# Design review: a nanobody against a Caenispirillum salinarum PEBP family protein

Target sequence: MHITSDAIKPGGELPQRYSKDDRAFSPPVSWSGVPAGTKELVLVMEQTTPATQPPHVHWCVYGMAPGMSGLPEGIMSQTDPDDLPIEQAKGDAGKTGYDAPVGTISKRLDLRLRLLALDRTLDLAPGADAHAVIEAAEAAAKDEAELSFHYTRAP

Starting nanobody: QVQLQESGGGLVQAGDSLRLSCTTSGSVDSLVILGWFRQAPGEEREFGASIFHNGKAKYADSVKGRFTISRDNAKNTVYLQMNSLKAEDTAVYYCAATLKMSLRSVSEVHYWGQGTQVTVSS

Modelled complex:
Amino acid sequence: MHITSDAIKPGGELPQRYSKDDRAFSPPVSWSGVPAGTKELVLVMEQTTPATQPPHVHWCVYGMAPGMSGLPEGIMSQTDPDDLPIEQAKGDAGKTGYDAPVGTISKRLDLRLRLLALDRTLDLAPGADAHAVIEAAEAAAKDEAELSFHYTRAP
Amino acid sequence: QVQLQESGGGLVQAGDSLRLSCTTSGSVDSLVILGWFRQAPGEEREFGASIFHNGKAKYADSVKGRFTISRDNAKNTVYLQMNSLKAEDTAVYYCAATLKMSLRSVSEVHYWGQGTQVTVSS
Repeated sequence: MHITSDAIKPGGELPQRYSKDDRAFSPPVSWSGVPAGTKELVLVMEQTTPATQPPHVHWCVYGMAPGMSGLPEGIMSQTDPDDLPIEQAKGDAGKTGYDAPVGTISKRLDLRLRLLALDRTLDLAPGADAHAVIEAAEAAAKDEAELSFHYTRAP
Repeated sequence: QVQLQESGGGLVQAGDSLRLSCTTSGSVDSLVILGWFRQAPGEEREFGASIFHNGKAKYADSVKGRFTISRDNAKNTVYLQMNSLKAEDTAVYYCAATLKMSLRSVSEVHYWGQGTQVTVSS
């Protein structure tokens, strides 16, 4: 399984467009190679600095059909998420959906997108807690892909 | 490589209820959205209802509040509960499936069922 973004190179910088320092749009995401027999997909954006347990969650999308191959940019800003075949979890800030990173000048945030392919459906209610979704998804995961990147607020 | 099979159509009186079923088989893991379209005599197929993998449903204005779409992923089955039926609901009802992220028009459909006749007498 492989995950990419047209806006984010592997190990690259998150454009300010997808941060609270600018438009705070959700980034576009694409993936391929979903294993046969997958029953649900879950996408998570986590911040890995500082190294907390669990990591801080910026975005958690669940309830996705295995036949899906990506998400468009700006889901809450340019598209009504109720029109997409997804559910979005409630993150650490109490916000449902994409909670864009915000930077401190010259302080690097390390980030990752994780795509989990599940051997069963999670059957969680809309707006479930992101950590509950991630814990259930990790227990059901048969494959995972990762895209690592970072964000630094320019002076 | 996906087959859709409808059942549950028939002749009913206005005000009656009817429940349609659609069973999916084959390469069902590729499907993104399932739904129901209908075609009245002399008309084009039109969107009725759709349901996402997560159970969220969308409805055409003409059926909102009267029809309910649901799914049972374990049985690969989608249901259409039709309440308060009217003569204008008389149509062939088609189960539909798409690989796309929306299902509102016939151009978005990748797989069709054979259809089941619903006739509502006044």

The site consists mostly of target loops, where Met68, Pro72, Leu84 and Pro85 offer a nonpolar patch between the exposed backbone around Gly67 and the acidic Asp82, Asp83 and Glu87. Numbering runs sequentially along each chain, without an antibody scheme, and every change is to the binder. All structures and binding effects here are computed, not measured.

## Phe52 to Val, Met101 to Phe

Phe52 in CDR2 rests on target Asp83, Leu84 and Pro85, while Met101 in CDR3 meets target Met68, Pro72 and Pro85. The variant ranks far lower than the starting design, which remains the template. No reliable pose emerges. Shrinking one side chain while enlarging the other may spoil their shared fit around Pro85.

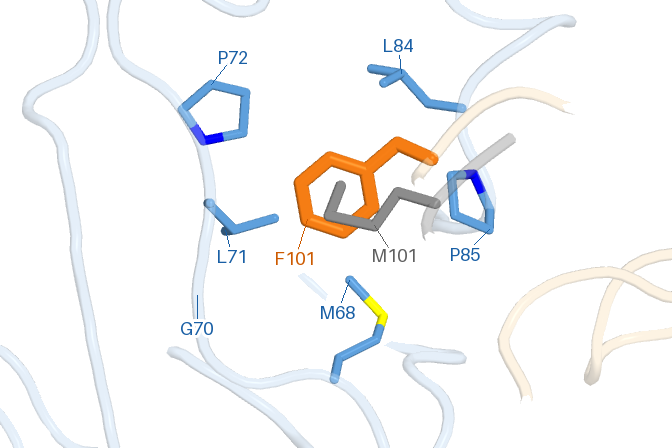
Met101 to Phe beside target Met68, Pro72 and Pro85, with the old side chain gray, the new one orange and target residues blue. These views use one predicted model apiece and draw its polar contacts as dashes; the text goes by what most predictions agree on, which may be fewer bonds.

## Asp29 to Ser, His53 to Leu

Asp29 in CDR1 hydrogen-bonds to the target backbone at Gly37 and Gly67. His53 in CDR2 bonds to the backbone of target Lys39 and touches Met64 and Ala65. The predicted effect is strongly negative, and the binder cannot be placed with confidence. Leucine cannot make histidine's side-chain hydrogen bond, which may contribute.

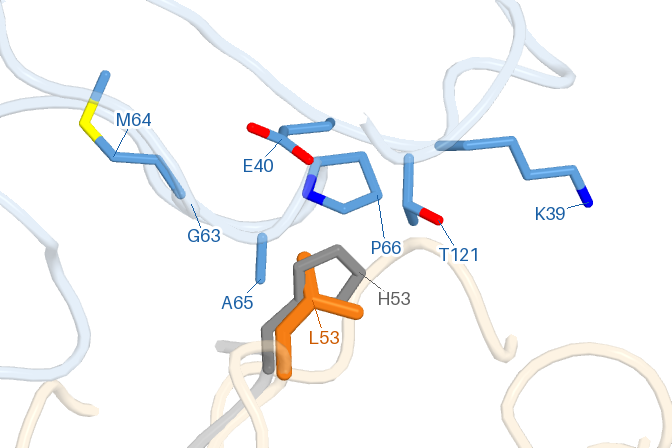
His53 to Leu near target Lys39, Met64 and Ala65.

## Asp29 to Leu, Asn54 to Arg

Asp29 bonds to target Gly37 and Gly67, and Asn54 in CDR2 to target Glu87 and the Ile86 backbone. This variant is a better predicted binder and becomes the template.

Leu29 keeps the backbone bond with target Gly67 and lies against Lys39 and Pro66. Arg54 forms a salt bridge with target Glu40, touches Gly63 and Glu87, and bonds to the backbones of Leu122 and Leu124. Added nonpolar contact and arginine's reach toward acidic residues could both help.

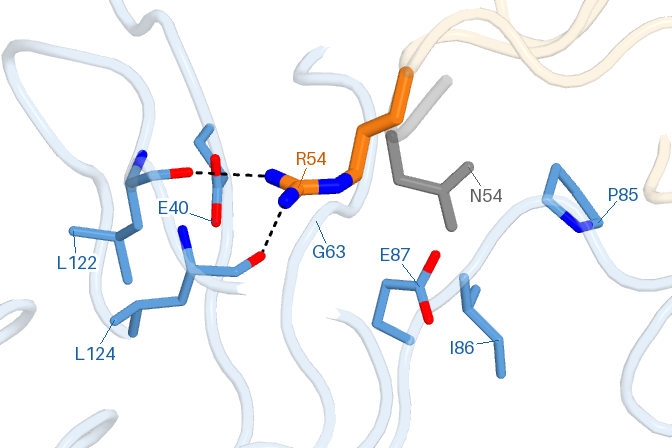
Asn54 to Arg among target Glu40, Glu87, Leu122 and Leu124.

## Ser30 to Ile, Lys58 to His, Met101 to Ile

Ser30 in CDR1 grazes target Gly67, Lys58 in CDR2 forms a salt bridge with target Asp83, and Met101 covers target Met68 and Pro85. The result is far inferior to the template by the score. Without a dependable pose, contacts cannot explain the drop.

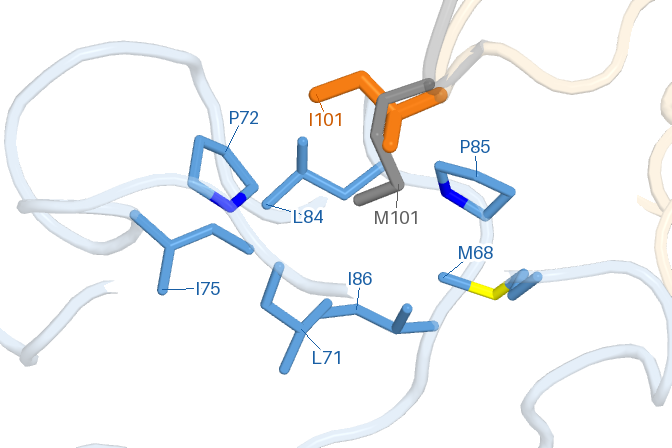
Met101 to Ile, overlaid on the template's pose near target Met68, Pro72 and Pro85.

## Lys58 to His, Ser102 to Thr

Lys58 pairs with target Asp83, whereas Ser102 in CDR3 has no lasting contact. The changes are predicted to destabilize the complex greatly, leaving its geometry uncertain. Histidine is shorter than lysine and mostly neutral, so this template may depend on the salt bridge.

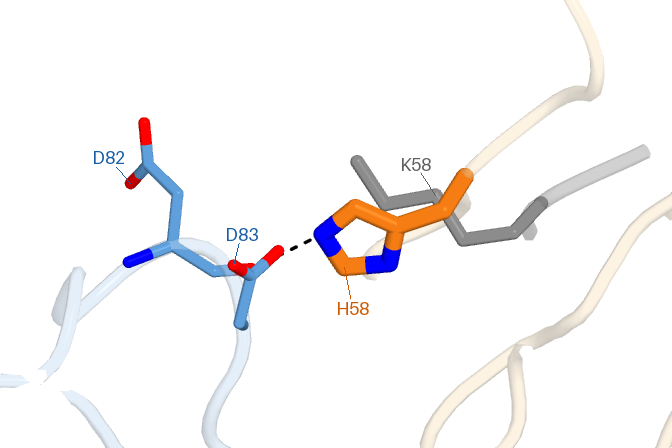
Lys58 to His beside target Asp82 and Asp83.

## Leu31 to Lys, Arg54 to Leu, Arg104 to Leu

Leu31 in CDR1 brushes target Ala65, Arg54 bonds to target Glu40, Leu122 and Leu124, and Arg104 in CDR3 has no regular partner. The variant is a much poorer predicted binder, with no trustworthy pose. Losing Arg54's polar contacts is one plausible cause among the three changes.

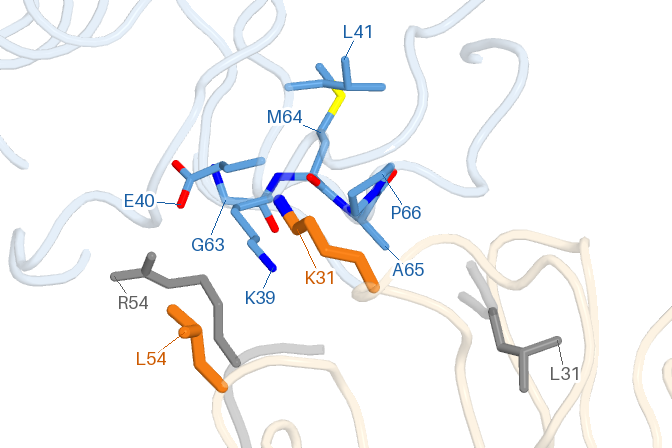
Arg54 to Leu and Leu31 to Lys, overlaid on the template's pose near target Glu40, Gly63 and Ala65.

## Ser30 to Ile, Lys58 to His

Ser30 lightly contacts target Gly67, and Lys58 offsets the charge of target Asp83. This pair ranks far lower and yields no reliable placement. All three variants carrying His58 on this template fare badly, which suggests that lysine matters in this setting, though none isolates it.

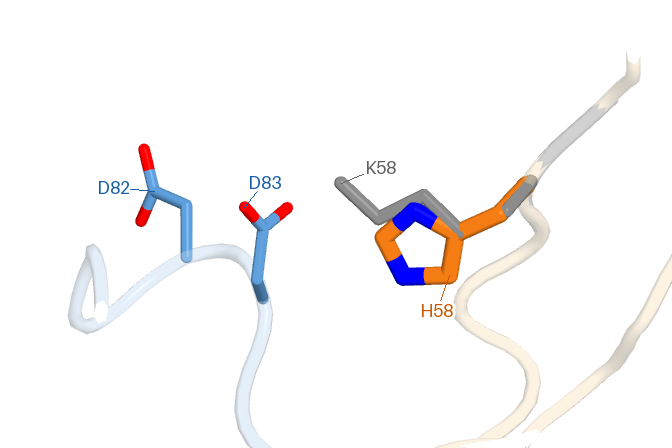
Lys58 to His, superimposed on the template's pose beside target Asp82 and Asp83.

## Met101 to Ile, Ser102 to Thr

Met101 sits on target Met68 and Pro85, while Ser102 lacks a stable partner. The predicted effect is about neutral, and the template is kept.

Ile101 meets target Pro72, Leu84 and Pro85, and Thr102 skims target Asp83 and Leu84. Binder Val32 gains contact with target Gly67, but Leu29 loses its bond there and its contact with target Pro66. Gains and losses may cancel.

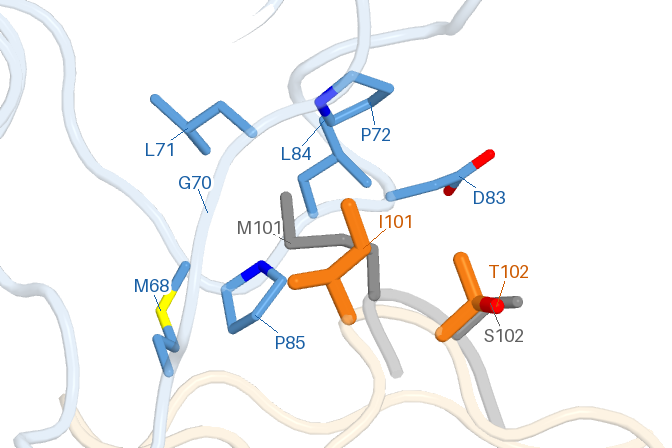
Met101 to Ile and Ser102 to Thr near target Pro72, Asp83, Leu84 and Pro85.

## Phe52 to Ile, Lys56 to Pro

Phe52 covers target Asp83 through Pro85, and Lys56 in CDR2 holds target Asp82 by a salt bridge and a hydrogen bond. By the score, the variant is far inferior, and its pose is unresolved. Proline removes a charge and may distort CDR2, while isoleucine lacks the flat ring.

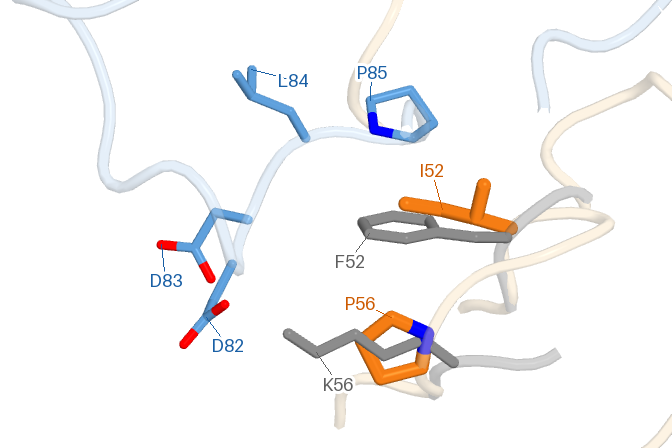
Phe52 to Ile and Lys56 to Pro, overlaid on the template's pose along target Asp82 through Pro85.

## Phe52 to Met, Lys58 to Arg

Both original residues touch target Asp83, with Phe52 extending over target Leu84 and Pro85. A large destabilization is predicted. Yet Met52 keeps the same partners, and Arg58 keeps the salt bridge. Binder Leu29 loses its backbone bond with target Gly67, but so it does in the neutral variant, and the contacts leave this drop unexplained.

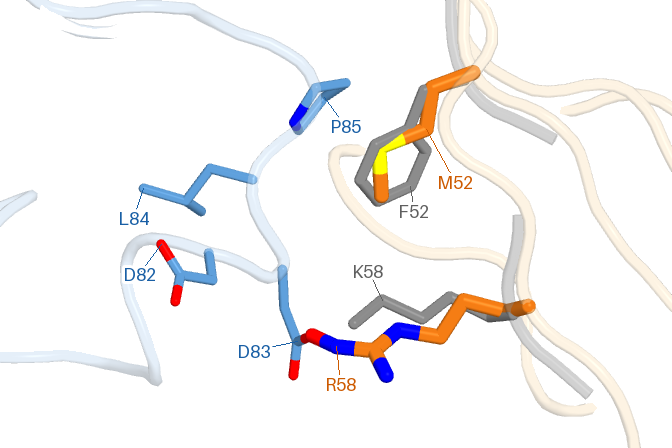
Phe52 to Met and Lys58 to Arg against target Asp82 through Pro85.

## Phe52 to Trp, Lys56 to Tyr

Phe52 lies on target Asp83 through Pro85, next to Lys56's salt bridge with target Asp82. The variant ranks much lower, without a credible pose. Two bulkier rings may crowd this loop, and tyrosine supplies no positive charge.

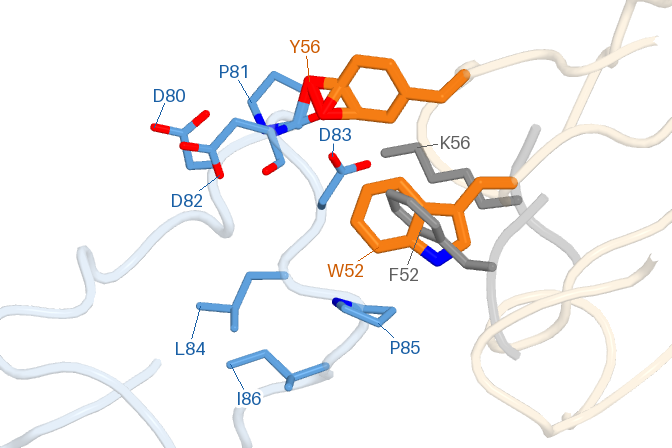
Phe52 to Trp and Lys56 to Tyr along target Asp80 through Ile86.

## Phe52 to Leu, Leu99 to Ser

Phe52 contacts target Asp83 through Pro85, while Leu99 in CDR3 has no persistent contact. The predicted effect is sharply negative, and placement is again uncertain. Every Phe52 replacement fares badly, suggesting that the phenyl ring fits particularly well, although each comes with a second change.

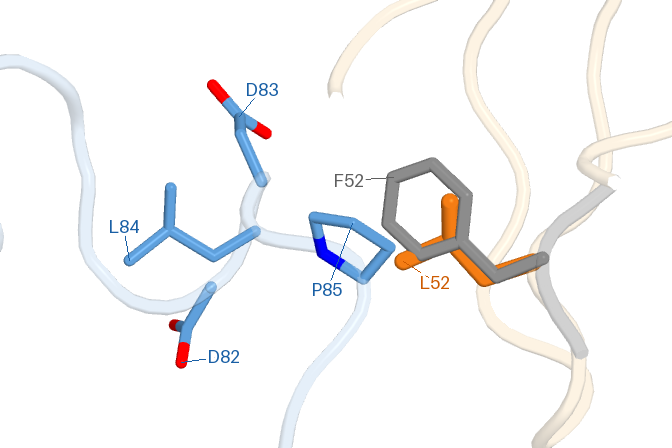
Phe52 to Leu beside target Asp83, Leu84 and Pro85.

## Ser30 to Ile, Val32 to Pro

Ser30 only just reaches target Gly67, and Val32 in CDR1 rests on target Met68 and Pro85. These changes are predicted to stabilize the complex, and both enter the template.

Ile30 leans on target Pro66 and takes over Leu29's backbone bond with target Gly67. Pro32 meets target Ala65, Gly67 and Met68. Binder Leu29 gains target Val34, although Arg54 loses its bonds to target Glu40 and Leu122. Proline may stiffen CDR1 in a suitable shape while isoleucine adds nonpolar contact.

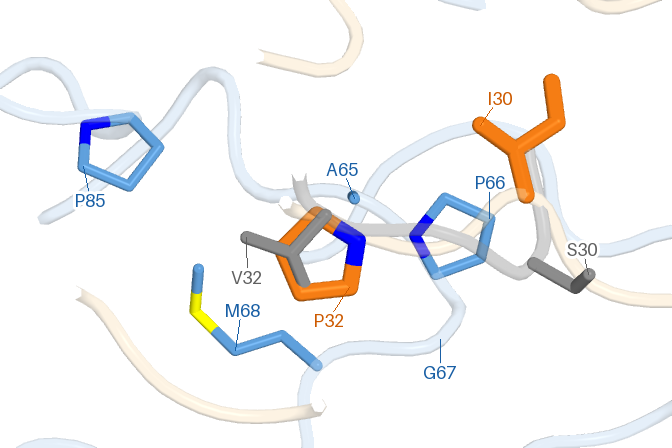
Val32 to Pro and Ser30 to Ile against target Ala65 through Met68 and Pro85.

## Lys58 to His, Leu99 to Gln, Met101 to Ile

In the new template, Lys58 bonds to the backbone of target Asp83, and Leu99 pairs backbones with target Ser69. Met101 touches target Leu71, Pro72, Ile75 and Leu84 through Ile86. The variant ranks higher, and all three changes carry forward.

His58 hydrogen-bonds to target Asp83. Gln99 retains target Ser69 and adds a bond to the Gly67 backbone, while Ile101 covers target Met68, Pro72, Leu84 and Pro85. The extra bond may help, though no change is isolated. Histidine may be tolerated now because Lys58 no longer has a salt bridge to lose.

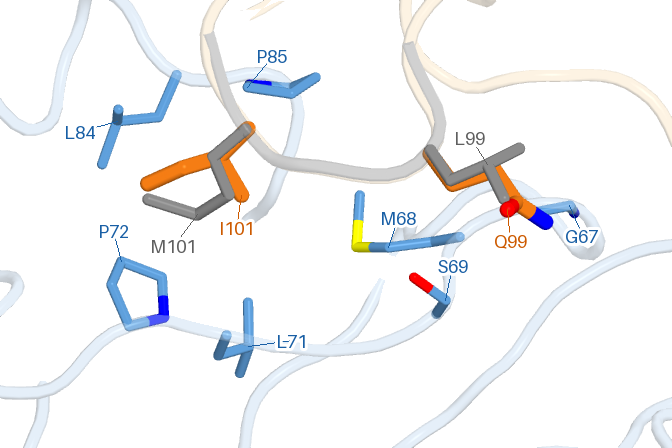
Met101 to Ile and Leu99 to Gln near target Gly67, Ser69, Pro72 and Pro85.

## Leu29 to Ile, Pro32 to Leu

Leu29 touches target Val34, Pro66 and Gly67, and Pro32 touches target Ala65, Met68 and Pro85. This is a far poorer predicted binder than the template. The pose moves, neither new residue holds a contact, and the backbone pairings with target Gly67 and Ser69 disappear. Altered branching and the loss of proline's constraint may reshape CDR1.

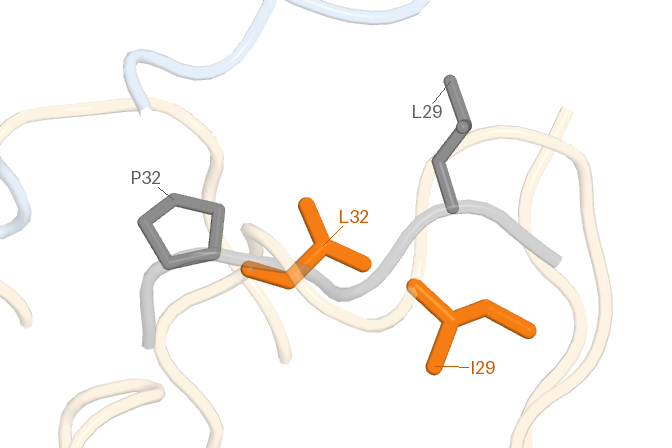
Leu29 to Ile and Pro32 to Leu, with the old binder overlaid on the new pose and no target residue near enough to draw.

## Ile30 to Val, Pro32 to Lys

Ile30 contacts target Pro66 and bonds with Gly67, while Pro32 sits among target Ala65, Met68 and Pro85. The score marks this variant as far inferior. In a shifted pose, Val30 merely brushes target Pro66, and Lys32 touches target Pro85 and bonds to the Gly63 backbone. A long, charged side chain probably fits proline's compact nonpolar space poorly.

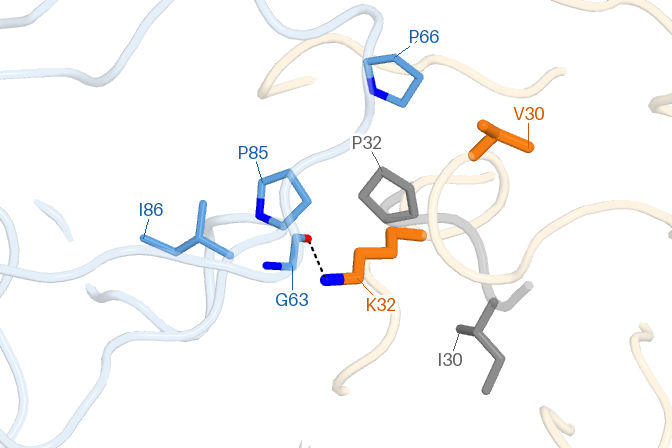
Pro32 to Lys and Ile30 to Val near target Gly63, Pro66 and Pro85, with the old binder overlaid on the new pose.

## The resulting design

The best design carries Leu29, Ile30, Pro32, Arg54, His58, Gln99 and Ile101. It ranks far higher than the start, and its interface is predicted with confidence.

Final sequence: QVQLQESGGGLVQAGDSLRLSCTTSGSVLILPILGWFRQAPGEEREFGASIFHRGKAHYADSVKGRFTISRDNAKNTVYLQMNSLKAEDTAVYYCAATQKISLRSVSEVHYWGQGTQVTVSS

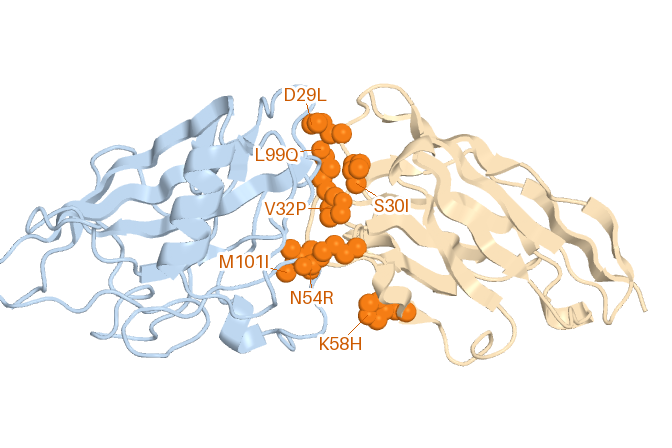
The whole final complex, with the target pale blue, the binder pale orange and side chains that differ from the start as orange spheres.

The predictions favor a nonpolar center, with binder Pro32, Ile33, Phe52 and Ile101 around target Pro85, and binder Leu29 and Ile30 over target Pro66. Methionine also appears workable at position 101. Hydrogen bonds secure the target's exposed backbone: binder Ile30 and Gln99 engage target Gly67, Gln99 also holds target Ser69, and His53 reaches target Gly63. At the acidic edge, positive or hydrogen-bonding side chains are favored, with binder Arg54 facing target Glu87 and binder Lys56, His58 and Arg104 facing target Asp83.

Although the changes always come in combination, the predictions argue against replacing Phe52, putting longer side chains at position 32, or stripping polar and charged groups from CDR2. Position 58 appears to depend on context, since histidine fares well only alongside Pro32 and Gln99.